A three-helix minibinder against a Burkholderiaceae adhesin

The starting design is an 83-residue minibinder that lays three helices across a largely nonpolar stretch of β-strands on an adhesin from Burkholderiaceae. All structures and outcomes here are computed predictions, plausible but untested by experiment.

Target sequence: MGSGTNATAIGTNATASAPNSVALGAGSIAGEANTVSVGSAGNERRLTNVAAGVNPTDGVNVSQLNAVQGSVNNVARKAYAGVAGATALTMIPEVDLGKTIAIGVGGASYQGYGAVAIGFTARLTNNVKIKGGVSSSSAGHVVGGGISYQW

Starting binder: DEESRKIILKILAGMIDLTDFLIEEAKEEGADEYVIQSYKFDKEFYELSYDFVDNITPETEIKFLEDMFDLAKRRAEFIEKNQ

This is the structural model for those sequences.
């Protein structure tokens, strides 16, 4: 029943009570203005054969959502592996007073993603130190460097 | 001492080679220019360090610190521009 102003109801016991609404299919209920309902609570329908959306007001299909899900998963993997990589670099011990070079290895895990690192710290003068290194994980490499002046 | 200096130069040359490898790998994978430029900043850190270690004097130490500050500034400006 299309009882709302400019409402459309198609199907046995379909009810479109809201203004400018469409209830499509048997038992469908359109209770919100300016909407198309294809079912009711607990009795939902799938929309099949939906082409990929293009314009801002198009609907989208599950393949487009799966692509976004894949992108989110990839970002999460890179982020977790990156944290592990950065942490592995921080675990390499510093060069001590009286020493010129420290070369070391580090390791870390974050959210199930592991990384290993190699790196160095070098005392270039009484006042200048540098450090650098690289870590590796399943998501690639982290490379970095640092400098300090001390007085 | 001279032995430590030679070891440090070898490590720095290795890091320069590593950053070159990462730049080329990123280019082959079609990475955005900002990724490539970020690795170029990392490379420059090691190039400046190599040049300083190759000729350490009070004058080159000052220049090295100035160049490293300039590098940090240019990197910060690059990051801000590409937000």
């Amino acid at each position: 029943m299309g009882s709302g102003t400019n409402a459309t109801a198609i199907g046995t016991n379909a009810t479109a009570s809201a203004p400018n609404s469409v209830a499509l299919g048997a038992g469908s209920i359109a209770g919100e203005a300016n909407t198309v309902s294809v079912g009711s609570a607990g009795n939902e329908r799938r929309l099949t054969n939906v082409a990929a959306g293009v314009n801002p007001t198009d609907g989208v299909n599950v393949s487009q959502l799966n692509a976004v899900q894949g992108s989110v998963n990839n970002v999460a993997r890179k982020a977790y592996a990156g944290v592990a990589g950065a942490t592995a670099l921080t675990m390499i011990p510093e060069v001590d007073l009286g020493k010129t070079i420290a070369i070391g290895v580090g390791g870390a895990s974050y959210q199930g993603y592991g990384a290993v690192a190699i790196g160095f710290t070098a005392r270039l003068t009484n006042n200048v130190k540098i450090k650098g290194g690289v870590s590796s994980s399943s998501a690639g490499h982290v490379v970095g460097g640092g400098i300090s002046y001390q007085w | 001492d001279e032995e430590s200096r030679k070891i440090i130069l070898k490590i720095l040359a290795g890091m320069i080679d590593l950053t070159d490898f990462l730049i080329e790998e990123a280019k082959e994978e079609g990475a955005d220019e900002y990724v490539i430029q970020s690795y170029k900043f990392d490379k420059e850190f090691y190039e400046l360090s190599y040049d300083f270690v190759d000729n350490i004097t009070p004058e080159t130490e000052i220049k090295f610190l100035e160049d490293m500050f300039d590098l940090a500034k240019r990197r910060a400006e690059f990051i801000e521009k590409n937000q």

Helix 1 runs from target T100 and I101, past F120 and V134, to H141 and V143. From helix 2, binder F45 lies over target G145, G146 and I147, while binder Y46 packs on target F120 and G132 and hydrogen-bonds to the backbone of G133 and G144. Helix 3 covers target L124, V128, I147 and Y149. Every mutation is in the binder, and each mutant is made from and compared with the best design so far, the template.

1. With D42F/F45N/S49E/L65W in place, the target is predicted to be engaged less well than by the template. W65 spreads from target Y149 onto V128, I147 and S148, F42 adds target G144, and E49 packs on target I130. But N45 loses the hold that phenylalanine had on target G145 to I147. Glycines leave a strand's backbone exposed for a flat ring to lie on, and giving up that fit may outweigh the new contacts.

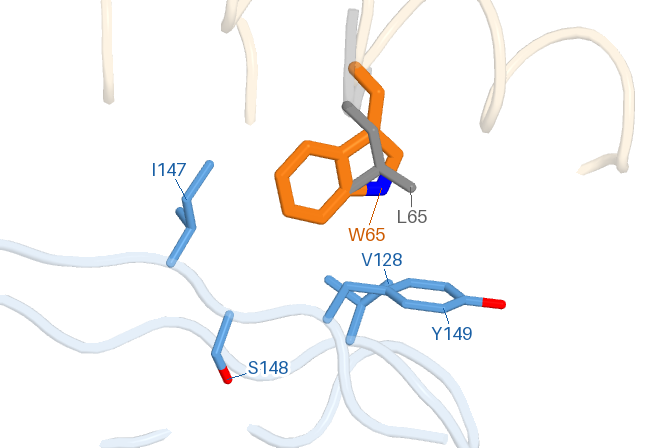
L65W beside target V128, I147, S148 and Y149, with the old side chain gray, the new one orange and target residues blue. Each close-up shows one of several predicted models, with close polar atoms joined by dashes; some don't hold up in repeat predictions, and the text doesn't count them.

2. Following D42N/I62P/K81E, the target is expected to be bound better, and this mutant becomes the template. The contacts do not explain why. N42 only grazes target V143, where aspartate packed, positions 62 and 81 make no lasting contact before or after, and binder F64 slips off target V128 and I130.

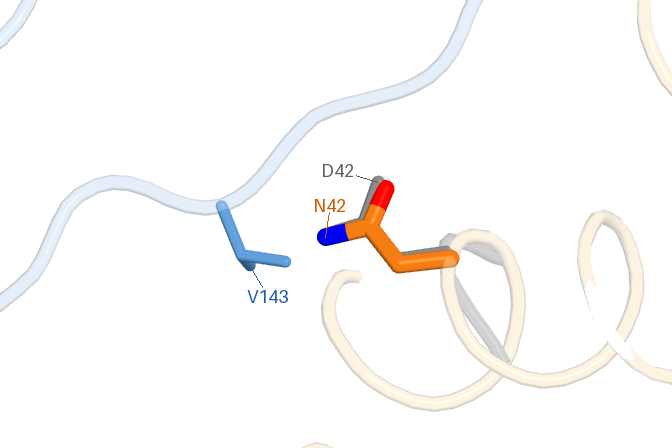
D42N next to target V143.

3. Against the target, the S49M/F64L/L65V form is predicted to perform far worse than the template. M49 settles on target I130 and V65 still reaches target Y149, but L64 keeps only I147, letting go of target L124. Shrinking two neighboring side chains probably leaves helix 3 too loosely packed against the strands.

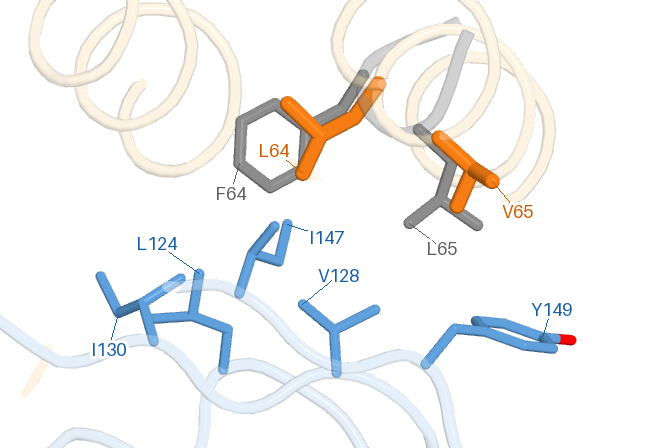
F64L and L65V with target L124, V128, I130, I147 and Y149.

4. Taken together, D1G/N42D/R75Q appear roughly binding-neutral in the model, so the template stands. The restored D42 packs on target V143 again, and positions 1 and 75 stay clear of the target. This suggests that the amide at 42 was not the main source of the gain in mutant 2, though the accompanying mutations could mask an effect.

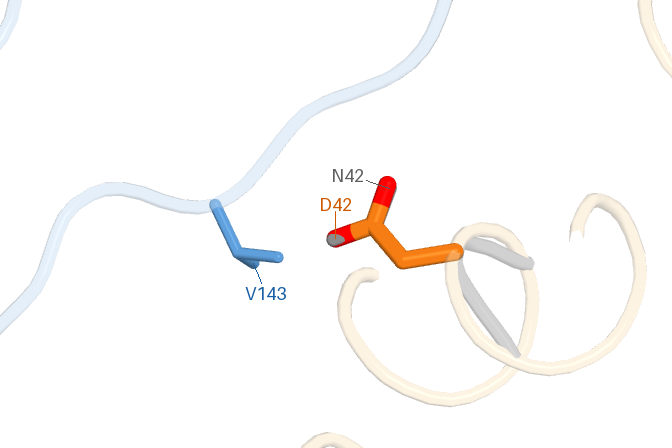
N42D next to target V143.

5. The I7V/L18K/I56K/L65V change seems to hurt predicted binding badly. The binder adopts a different pose, in which V7 has left target I101, K56 touches nothing steadily, and V65 meets target L124 instead of Y149. K18 trades leucine's packing on target V134 for hydrogen bonds to S136 and the backbone of S137. These polar contacts apparently cannot make up for the lost nonpolar fit.

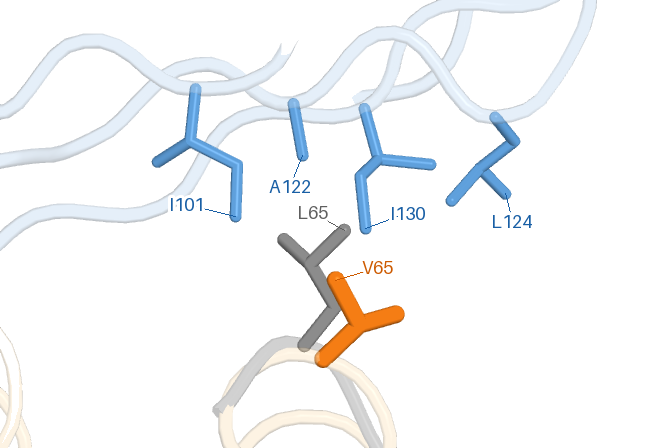
L65V with target I101, A122, L124 and I130, the old binder laid onto the new pose.

6. With F45Y/F64L in place, modelled engagement is far poorer, and no reliable pose emerges. In the template, F45 lies on target I130 and G145 to I147, where an added hydroxyl might find neither room nor a partner. However, F64L also featured in mutant 3, so the tyrosine cannot be singled out.

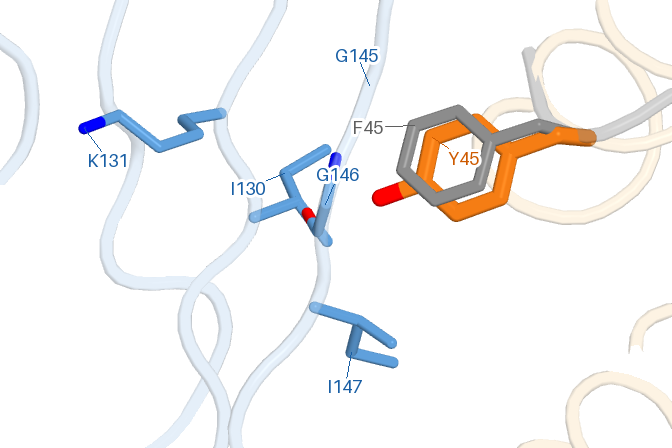
F45Y laid onto the earlier design's pose, with target I130, K131 and G145 to I147.

7. Following I7M/F52Y/I56L/L65G, the target should be bound far more weakly, according to the model. M7 keeps target I101 and L56 remains marginal, as isoleucine was. Y52 holds target L124 but loses T125, as does binder E61. G65 has no side chain to offer target Y149, and glycine also tends to destabilize a helix, making it a likely contributor.

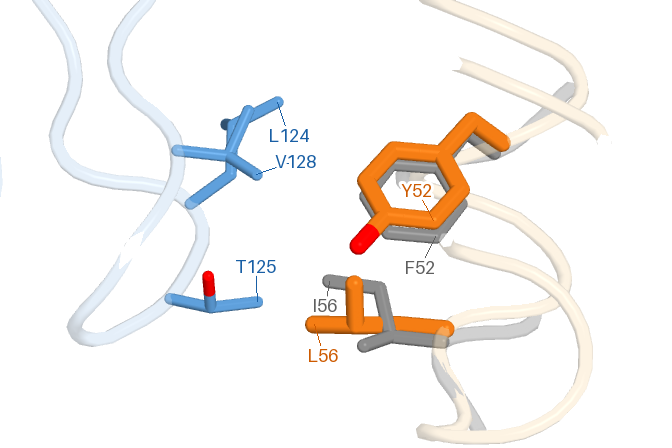
F52Y and I56L near target L124, T125 and V128.

8. The L22I/F45M form is computed to perform far worse than the template, and it cannot be placed on the target with confidence. L22 had packed on target H141 and V143, and β-branched isoleucine has a different reach and suits a helix less well. Methionine at 45 stays nonpolar but lacks the flat face that covered the target's glycines. Either could be responsible.

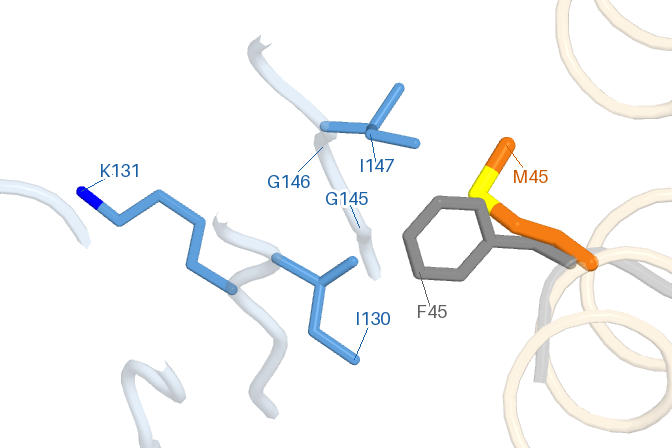
F45M laid onto the earlier design's pose, with target I130, K131 and G145 to I147.

9. As a set, L12I/Y46R/L65M appear to disfavor predicted binding strongly, again leaving no dependable pose. L12 only brushed target F120 and I130, and L65 rested on Y149. I suspect position 46 most, since arginine replaces a ring that both packs and hydrogen-bonds with a flexible, charged chain in mostly nonpolar surroundings.

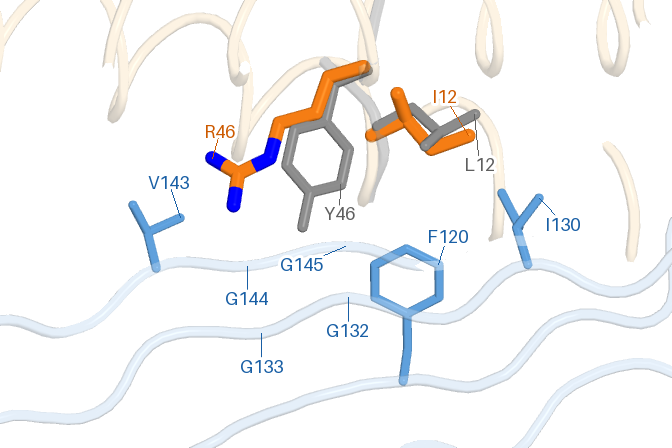
Y46R and L12I laid onto the earlier design's pose, with target F120, I130, G132, G133 and G144.

10. The S4Y/M15F/T19V/L22F change seems to help predicted binding, and it is carried forward as the new template. Methionine 15 touched only target G133, whereas F15 also covers I118, F120 and V134. Y4 extends from target T100 to I101, F22 adds V134 to its contacts with H141 and V143, and V19 just brushes V143. Binder E25 also gains a hydrogen bond to target H141. The rings plausibly fill space left open along helix 1, though no mutation can be credited separately.

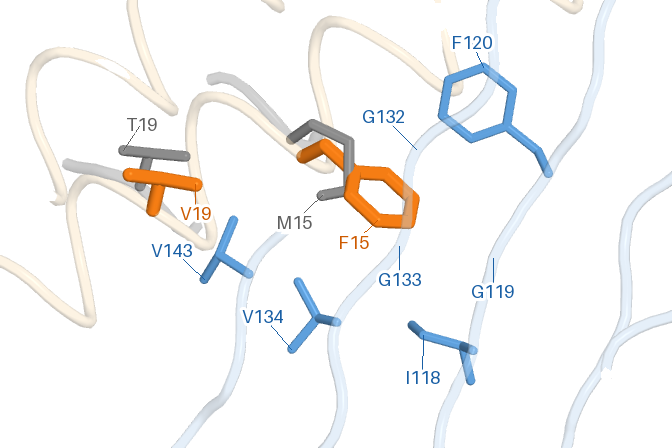
M15F and T19V with target I118, F120, G133, V134 and V143.

11. With Y4R/F15W/F22W/F52D in place, the target is predicted to be engaged far less well. W15 reaches the same residues as phenylalanine, while W22 loses target V143 and binder E25 loses its bond to H141, so larger rings buy no extra coverage. R4 hydrogen-bonds to target T100 but gives up I101. D52 abandons target L124 and T125, a short carboxylate being a poor match for a leucine surface.

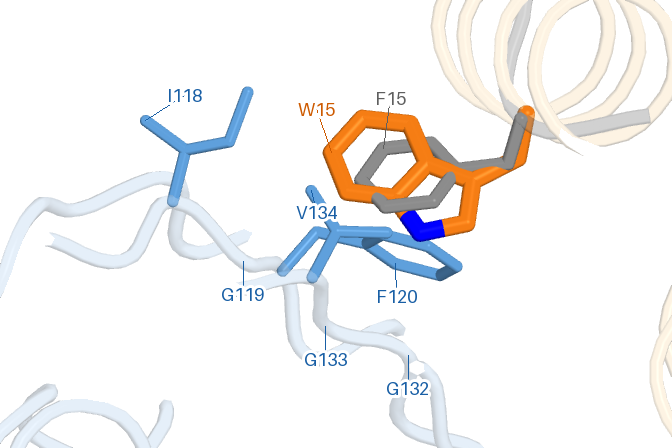
F15W against target I118, F120, G133 and V134.

12. Following Y39V/V53H/L65Y, much weaker binding is expected, and the model settles on no convincing pose. In the template these positions pack on target V143, L124 and Y149, respectively. Valine may be too short at 39, histidine too polar at 53, or tyrosine too bulky at 65, but without a pose these remain guesses.

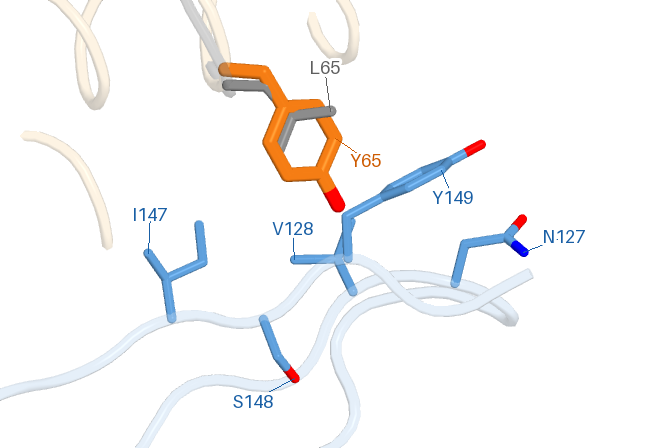
L65Y laid onto the earlier design's pose, with target V128, I147, S148 and Y149.

13. Against the target, the I8Y/I11Y/L12V/M68F form is modelled as far worse than the template. Y8 adds target F120 and I130, F68 adds I130, and V12 stays on F120. Yet Y11 loses F120, and binder L18, F52 and E61 come away from target V134, T125 and V128, respectively. The extra bulk may prop the helices off the strands, gaining local contact at the expense of the overall fit.

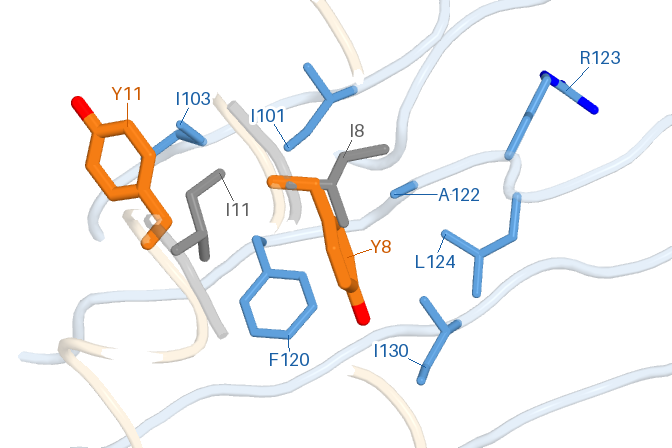
I8Y and I11Y with target I101, I103, F120, A122, L124 and I130.

14. Taken as a group, Y4F/Y46L/L65A appear strongly unfavorable to predicted binding. L46 still touches target F120, but loses G132 and, lacking a hydroxyl, the hydrogen bonds to the G133 and G144 backbone. A65 falls short of target Y149, and F4 keeps only T100. With all three sites losing contact, the cost may well be shared.

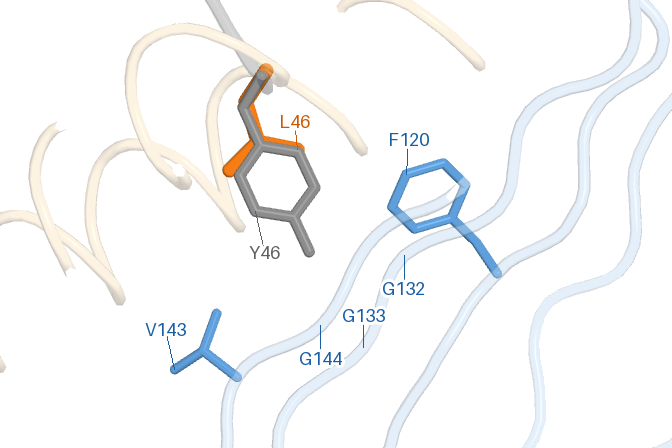
Y46L with target F120, G132, G133, V143 and G144.

15. The I8V/L18M/F45M change seems to hurt in the model. V8 no longer reaches target L124, and M45 keeps G145 but not G146, while M18 adds target I118 to V134. Binder Y46 and F64 also lose target F120 and L124, respectively. A pose survives here, so methionine at 45 does not by itself rule one out, although it covers less than the ring.

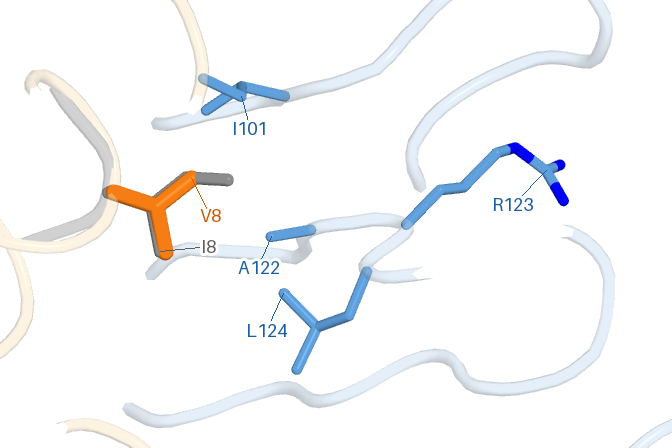
I8V with target I101, A122, R123 and L124.

16. With G14A/F69H in place, the target is predicted to be engaged better, and this becomes the template. Neither position makes steady contact with the target before or after, and the only addition is binder F45 on target I130, which also appears in poorer mutants. The benefit may be indirect, since alanine favors a helix more than glycine does, but it cannot be separated from the effect of H69.

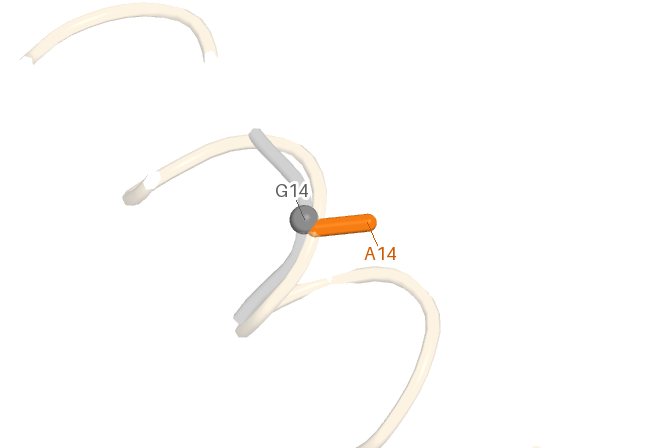
G14A, with no target residue close enough to be drawn.

17. Following L12Y/E25Q, the target is expected to be bound far less well. Y12 adds target I130 to F120, but binder Y4 and I7 lift off target I101, and F64 leaves L124. As in mutant 13, a large ring in this part of helix 1 may act as a wedge. Q25 also reduces glutamate's hydrogen bond with target H141 to a glancing contact.

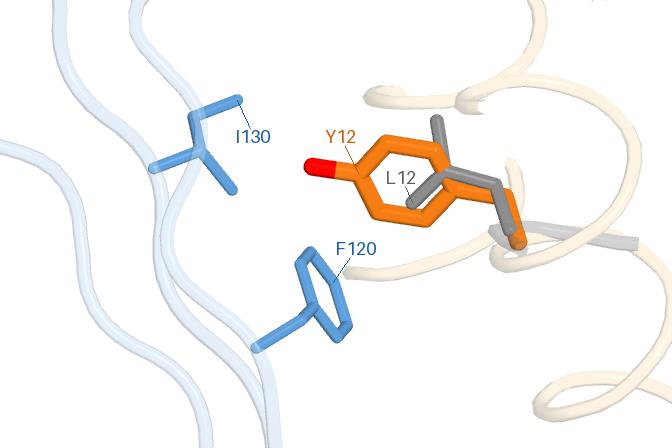
L12Y with target F120 and I130.

18. The E25I/Y46K form is predicted to perform far worse than the template, with no trustworthy pose. Isoleucine's side chain cannot hydrogen-bond to target H141. Lysine, like arginine earlier, offers a charge where tyrosine laid a ring on target F120 and G132, and is unlikely to reproduce its backbone bonds.

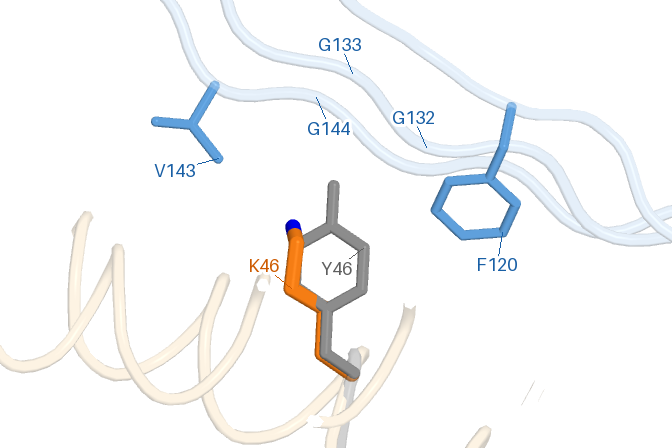
Y46K laid onto the earlier design's pose, with target F120, G132, G133, V143 and G144.

The best design overall is mutant 16, which carries S4Y/G14A/M15F/T19V/L22F/D42N/I62P/F69H/K81E. It is predicted to bind far better than the starting design, through a confidently modelled interface.

Final binder: DEEYRKIILKILAAFIDLVDFFIEEAKEEGADEYVIQSYKFNKEFYELSYDFVDNITPETEPKFLEDMHDLAKRRAEFIEENQ

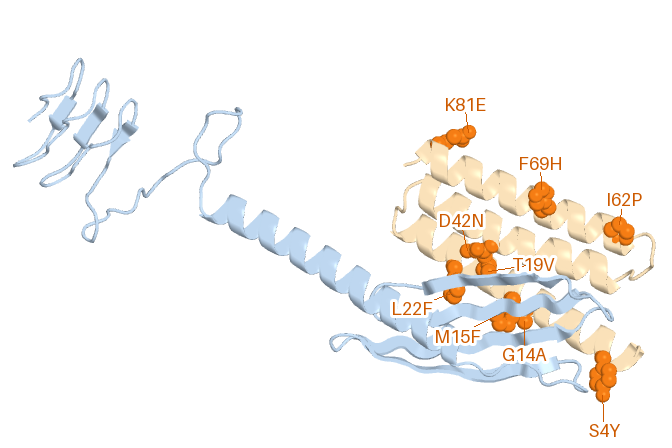
The final complex, with the target pale blue, the binder pale orange and side chains that differ from the start as orange spheres.

The predictions favor a close-fitting nonpolar face with a few well-placed hydrogen bonds, although the mutations always came in groups and each preference is an inference. At the center, they favor binder F45 over target G145 and G146, and binder Y46 against target F120 and G132, bonded to the G133 and G144 backbone. Every mutant that replaces either ring fares worse.

Along helix 1, the favored side chains are tyrosine at 4 for target T100 and I101, phenylalanine at 15 and 22 around target V134, and glutamate at 25 for target H141. Positions 7, 8, 11, 12 and 18 suit isoleucine or leucine, and the helix may benefit from alanine at 14. Elsewhere, the model favors keeping binder Y39 on target V143, F52, V53 and F64 around target L124, M68 on target I147, and L65 on target Y149. No mutant that replaces L65, with a larger or a smaller residue, matches its template.

The predictions argue against charges at 18, 46 and 52, large rings at 8, 11 and 12, and shortened side chains at 7, 8, 64 and 65. On this target, a bigger residue's extra contacts seem worthwhile only when the rest of the binder stays seated.